Editing an antibody Fv against a ribonuclease P protein

The target is the ribonuclease P protein component from Candidatus Berkelbacteria: MLKNIHRLRKSREIQRVFQKGKQTRSQNFIIRYLPSRNQVSRFAFVVGTKVDKRATRRNALKRQMREVVRKNLEKVPAGFDIIIIGNKIPNWPIEQKKIVDELGKLLLSLH

The starting Fv, with its heavy chain (HC) and light chain (LC) each numbered sequentially: VH: QVQLQQPGAELVKPGASVKLSCKASGYLSAATGIHWVKQRPGHGLEWIGEIFIAYGRINYNEKIQKKATLTADKSSSTAFMQLSSLTSEDSAVYYCARFNYVTQNTVWGAGTTVTVSS VL: DILLTQSPAILSVSPGERVSFSCRASQSVGDLLHWYQQRTNGSPRLLIKYATILESGIPSRFSGSGSGTDFTLSINSVESEDIANYYCQQLYLYPSTFGSGTKLEIK

All structures and binding outcomes here are computed predictions, and none has been measured.

The first step is HC Ser29Asn, in CDR-H1, where the serine rests against Glu74 in a target helix. The edit is predicted to be neutral. Asparagine adds a hydrogen bond to Glu74, and HC Ala30 picks up contact with target Pro77. The new bond may only replace one with water. The starting design remains the reference, against which the next edit is judged.

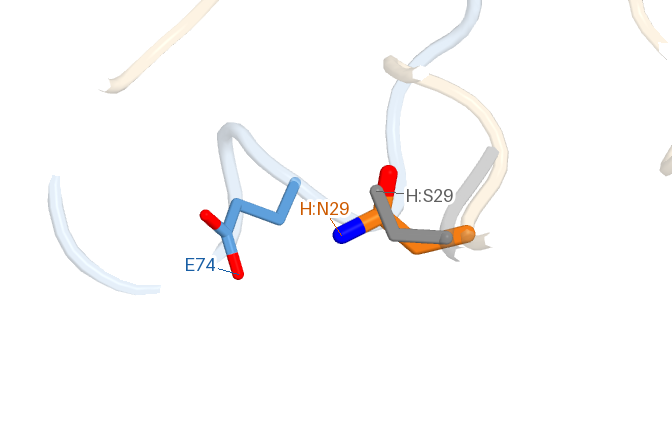
HC Ser29Asn beside target Glu74, with the old side chain in gray, the new one in orange and target residues in blue. In every panel, a dashed line is a polar contact in that particular model; the discussion ignores those that don't recur across predictions.

Next door comes HC Ala30Lys. The alanine touches target Lys75 and shares a backbone hydrogen bond with Glu74. This design is more likely to bind, by the model, and becomes the reference. Lysine keeps those contacts, lies against Pro77 and hydrogen bonds to the backbone of target Leu108 and Leu110. Its length probably lets the charged tip reach carbonyl oxygens at the end of a helix, a favorable place for positive charge.

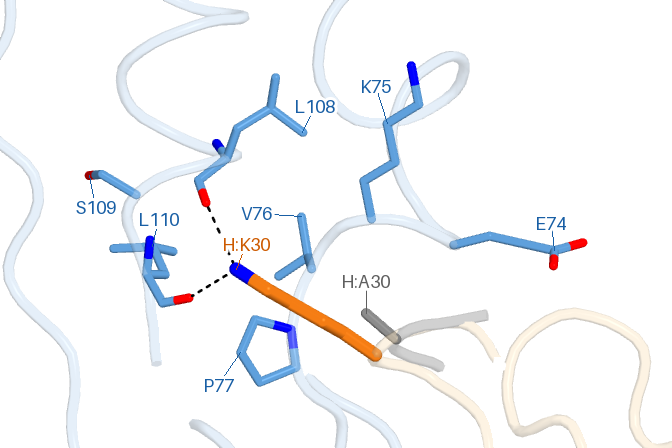
HC Ala30Lys with target Glu74 through Pro77 and Leu108 through Leu110.

The third step is HC Val102Ile + LC Ser96Arg. The valine, in CDR-H3, sits against target Leu73 and Glu74, while the serine, in CDR-L3, only grazes target Gln39. The modelled interaction gets much weaker, and the pair is dropped. The complex is too uncertain for new contacts to be read. Both replacements are larger, so crowding is plausible, but neither can be singled out.

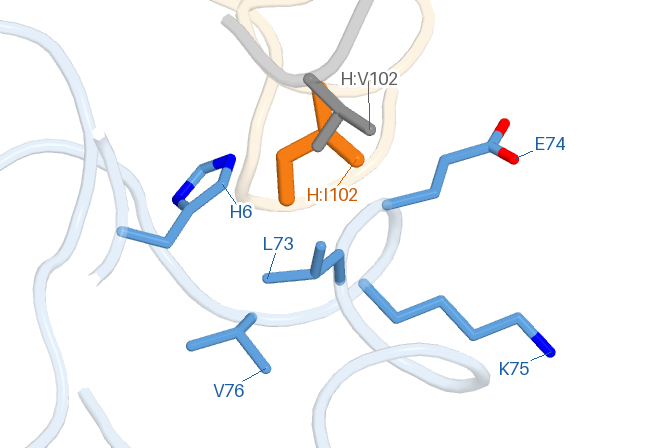
HC Val102Ile with target His6 and Leu73 through Val76.

LC Leu91Gly removes a CDR-L3 side chain that leans on target Gln39. The model finds binding about as likely as before, so the reference is unchanged. Glycine hardly reaches Gln39, which suggests that leucine's contact with this polar residue is worth little.

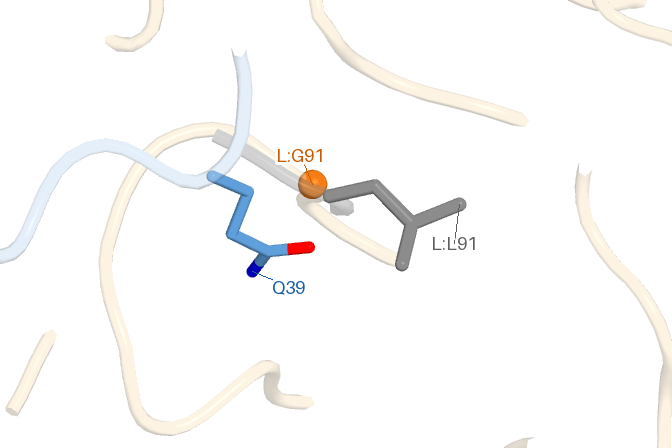
LC Leu91Gly near target Gln39.

HC Tyr101His changes a CDR-H3 ring that hydrogen bonds to target Gln39 and touches Gln39, Val40 and Ala78. The edit is predicted to be beneficial and joins HC Lys30 in the reference. Histidine stays against Gln39 and Ala78 but loses the hydrogen bond and the Val40 contact. Those losses do not explain the gain, though a smaller ring may fit more easily between the two target loops.

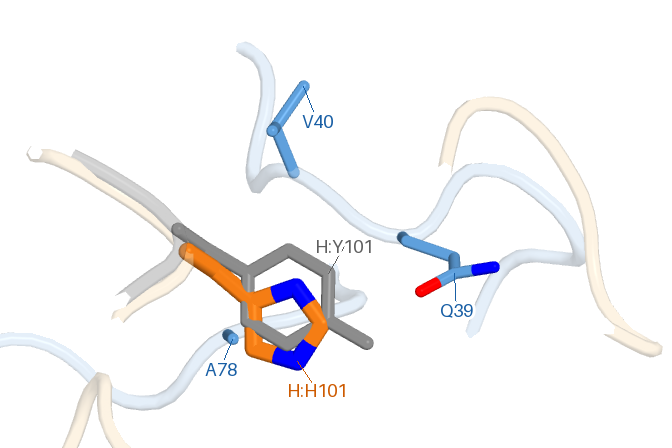
HC Tyr101His with target Gln39, Val40 and Ala78.

Further along CDR-H3, HC Gln104Met replaces a residue that just brushes target Val40. The modelled interaction holds steady, and the edit is not kept. Methionine gets no better purchase on Val40, and LC Leu91 loses its contact with Gln39. A more hydrophobic side chain presumably offers little when it has so little to cover.

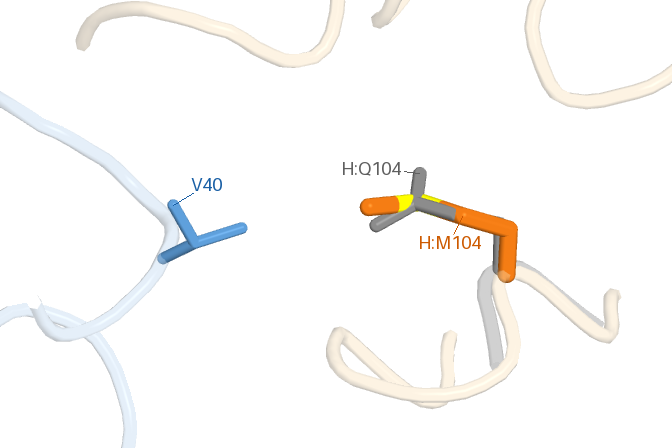
HC Gln104Met near target Val40.

The seventh step is HC Ser29Asn + LC Leu91Gly. In the current reference, the serine touches target Glu74 and hydrogen bonds to its backbone, and the leucine meets Gln39. Together the edits strengthen the modelled interaction, and both enter the reference. Asparagine bonds to the Glu74 side chain instead, while glycine gives up most of the Gln39 contact. Each was neutral alone in an earlier background, so small effects may be adding up, or HC His101 may have changed the context. Credit cannot be divided between them.

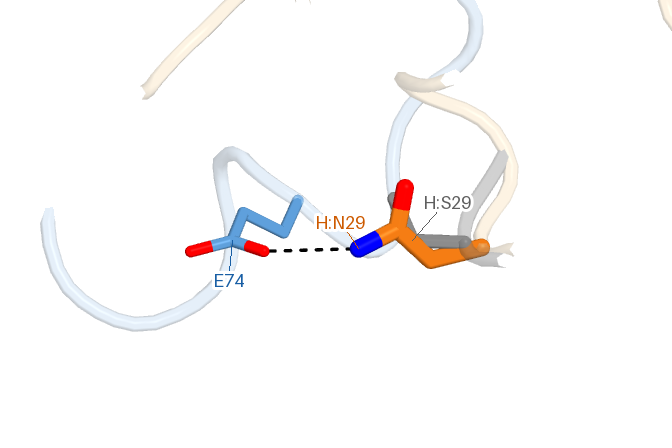
HC Ser29Asn, one of the paired edits, beside target Glu74.

HC Asn29Thr replaces the amide that now touches and hydrogen bonds to target Glu74. The design is about equally likely to bind, by the model, and asparagine stays. Threonine keeps the contact without the bond, another sign that this hydrogen bond contributes little by itself.

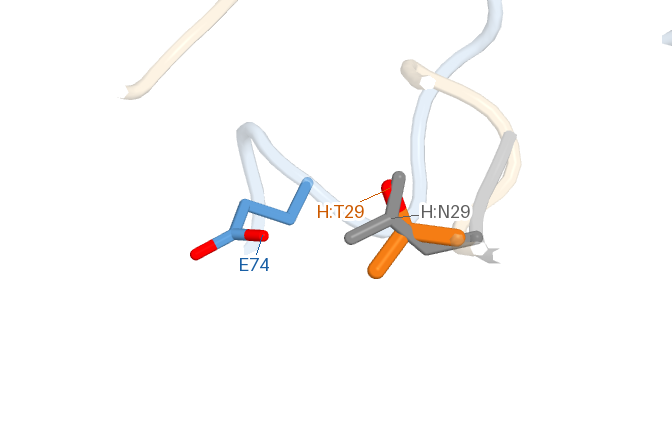
HC Asn29Thr beside target Glu74.

In CDR-L2, LC Tyr50Met exchanges a ring that lies against target Ile5. The prediction is neutral, leaving the reference as it is. Methionine only skims Lys3 and Ile5, so close contact from this position with the target's N-terminal stretch appears dispensable.

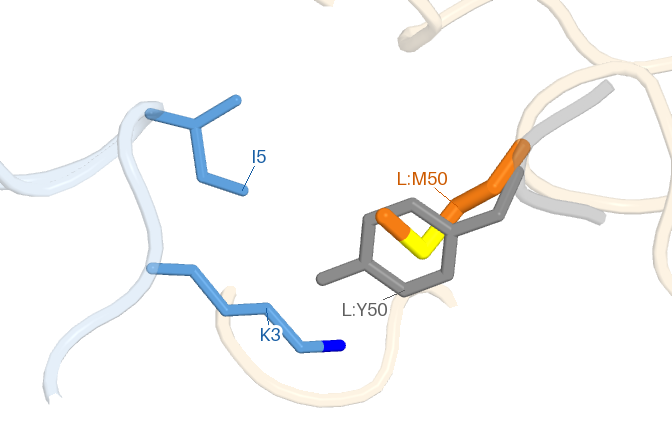
LC Tyr50Met with target Lys3 and Ile5.

LC Tyr92Trp alters a CDR-L3 residue that holds target Gln39 through a hydrogen bond between backbones. The modelled interaction is essentially unchanged, and tyrosine is retained. Tryptophan preserves that bond and spreads over Ile5, Asn38 and Val40, while LC Tyr94 no longer nestles against target Arg37. The gain and loss may cancel, or the backbone bond may be what chiefly counts here.

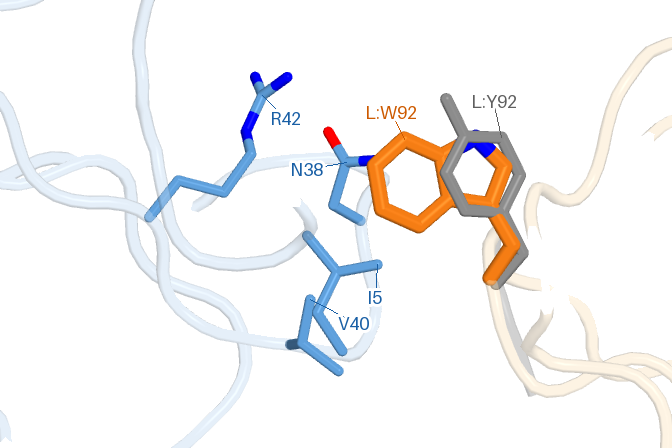
LC Tyr92Trp with target Ile5, Asn38, Val40 and Arg42.

Back in CDR-H3, HC Asn100Phe replaces a side chain that hydrogen bonds to target Glu74. The edit is predicted to be deleterious and is discarded. Phenylalanine finds no stable contact with the target, and CDR-H1 shifts its hold. HC Asn29 trades the Glu74 side chain for its backbone, and HC Ala31 meets Lys75 and Pro77 as HC Lys30 leaves Lys75. A bulky ring with no hydrogen bond donor probably deprives the carboxylate of a partner and unsettles its neighbors.

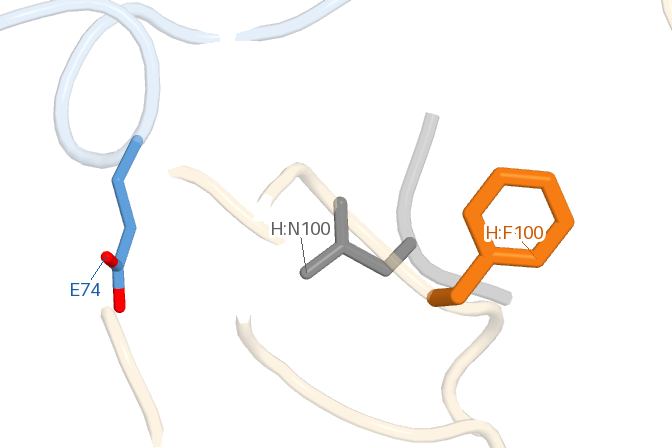
HC Asn100Phe near target Glu74.

LC Ser96Tyr changes the serine that lies just within reach of target Gln39. By the model, this design is far less likely to bind, so serine stays. Yet tyrosine touches and hydrogen bonds to Gln39, and HC His101 gains a bond to that residue's backbone. The contacts do not account for the drop. Since the earlier design with arginine here also fared very poorly, this position near the junction of HC and LC may have no room for bulk.

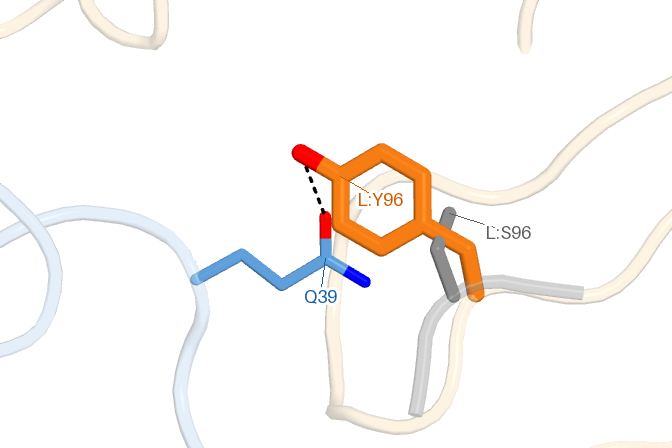
LC Ser96Tyr beside target Gln39.

LC Tyr94Asn removes a CDR-L3 ring that covers target Arg37, Asn38 and Gln39, at a position whose backbone bonds to that of Arg37. The predicted effect is neutral, and the reference stands. Only the backbone bond survives, but elsewhere LC Asp31 forms a salt bridge with target Lys3, which LC Tyr50 also now touches. These gains may offset the lost ring, or the ring may matter little.

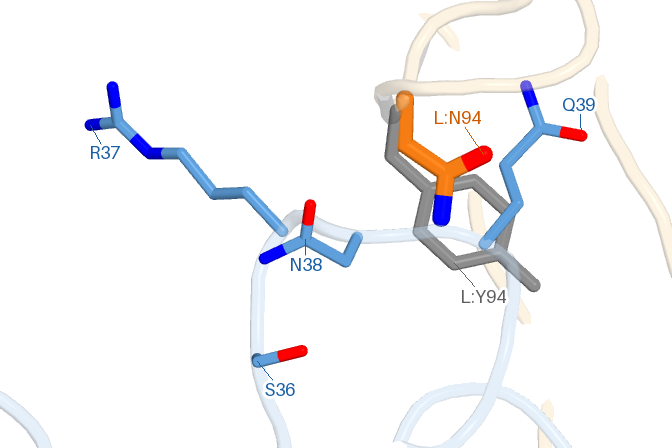
LC Tyr94Asn with target Ser36 through Gln39.

HC His101Tyr + LC Gly91Leu restores two starting residues. The histidine touches target Gln39 and Ala78, and the glycine is only marginally in contact with Gln39. The modelled interaction weakens sharply, so histidine and glycine remain. Both larger side chains meet Gln39 again, and tyrosine regains its hydrogen bond and Val40 contact. HC Arg57 reaches target Pro35, but HC Asn29 loses its bond to Glu74 and LC Tyr94 leaves Asn38. Combined bulk around Gln39 may shift the whole Fv, although this step cannot separate the two edits.

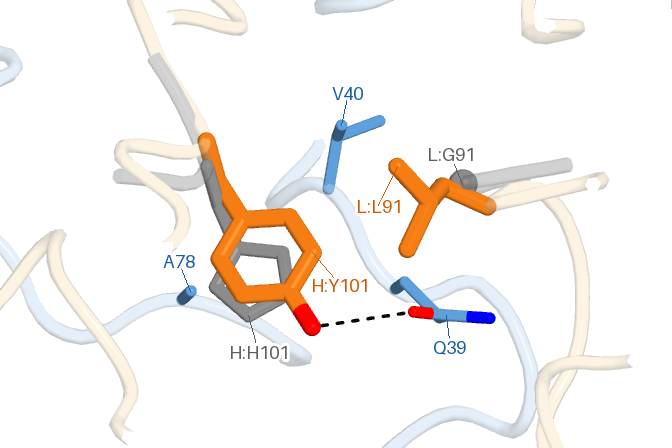
HC His101Tyr + LC Gly91Leu with target Gln39, Val40 and Ala78.

LC Leu93Arg changes a CDR-L3 residue that rests on target Arg37 and Asn38 and bonds to Gln39 through its own backbone. The model sees no real difference in the likelihood of binding, and leucine is kept. Arginine retains the backbone bond and adds a hydrogen bond to Asn38, but brings its positive charge close to Arg37. Attraction and repulsion plausibly balance.

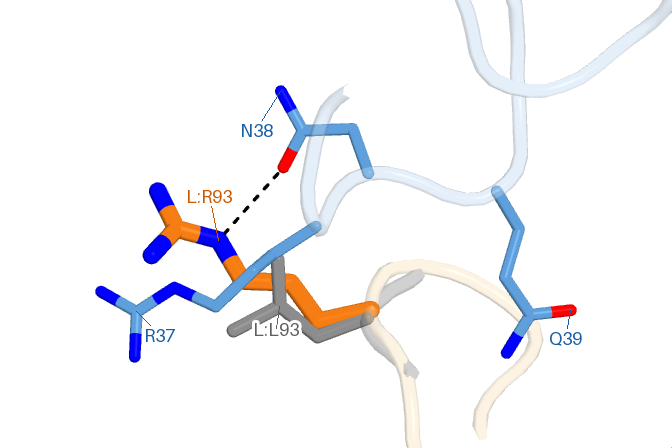
LC Leu93Arg with target Arg37, Asn38 and Gln39.

The best design overall comes from the seventh step and carries HC Ser29Asn + HC Ala30Lys + HC Tyr101His + LC Leu91Gly. By the model, it is far more likely to bind than the starting Fv, and its interface is predicted with confidence.

Its sequence is: VH: QVQLQQPGAELVKPGASVKLSCKASGYLNKATGIHWVKQRPGHGLEWIGEIFIAYGRINYNEKIQKKATLTADKSSSTAFMQLSSLTSEDSAVYYCARFNHVTQNTVWGAGTTVTVSS VL: DILLTQSPAILSVSPGERVSFSCRASQSVGDLLHWYQQRTNGSPRLLIKYATILESGIPSRFSGSGSGTDFTLSINSVESEDIANYYCQQGYLYPSTFGSGTKLEIK

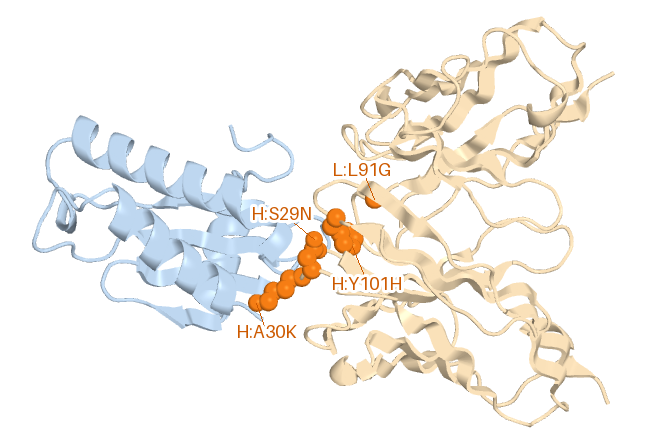
The whole final complex, with the target in pale blue, the binder in pale orange and side chains that differ from the start as orange spheres.

The predictions favor a binder that holds two neighboring parts of this target. Along the target's Leu73 to Phe80, they favor a polar hydrogen bond donor at HC Asn100 for Glu74, and a long, positively charged HC Lys30 that reaches on to the backbone of Leu108 and Leu110. HC Phe52, Tyr55 and Arg57 cover Pro77 to Phe80 but were never varied, and HC Val102 was never varied alone. HC position 29 accepts small polar side chains.

At the target's Arg37 to Val40 loop, LC positions 92 to 94 supply backbone hydrogen bonds and tolerate quite different side chains. Around Gln39 the predictions favor compact residues, with histidine at HC 101, glycine at LC 91 and serine at LC 96. They disfavor a large hydrophobic ring at HC 100, bulk at LC 96, and tyrosine at HC 101 together with leucine at LC 91. Extra contacts with Gln39 are no sign in themselves of stronger predicted binding.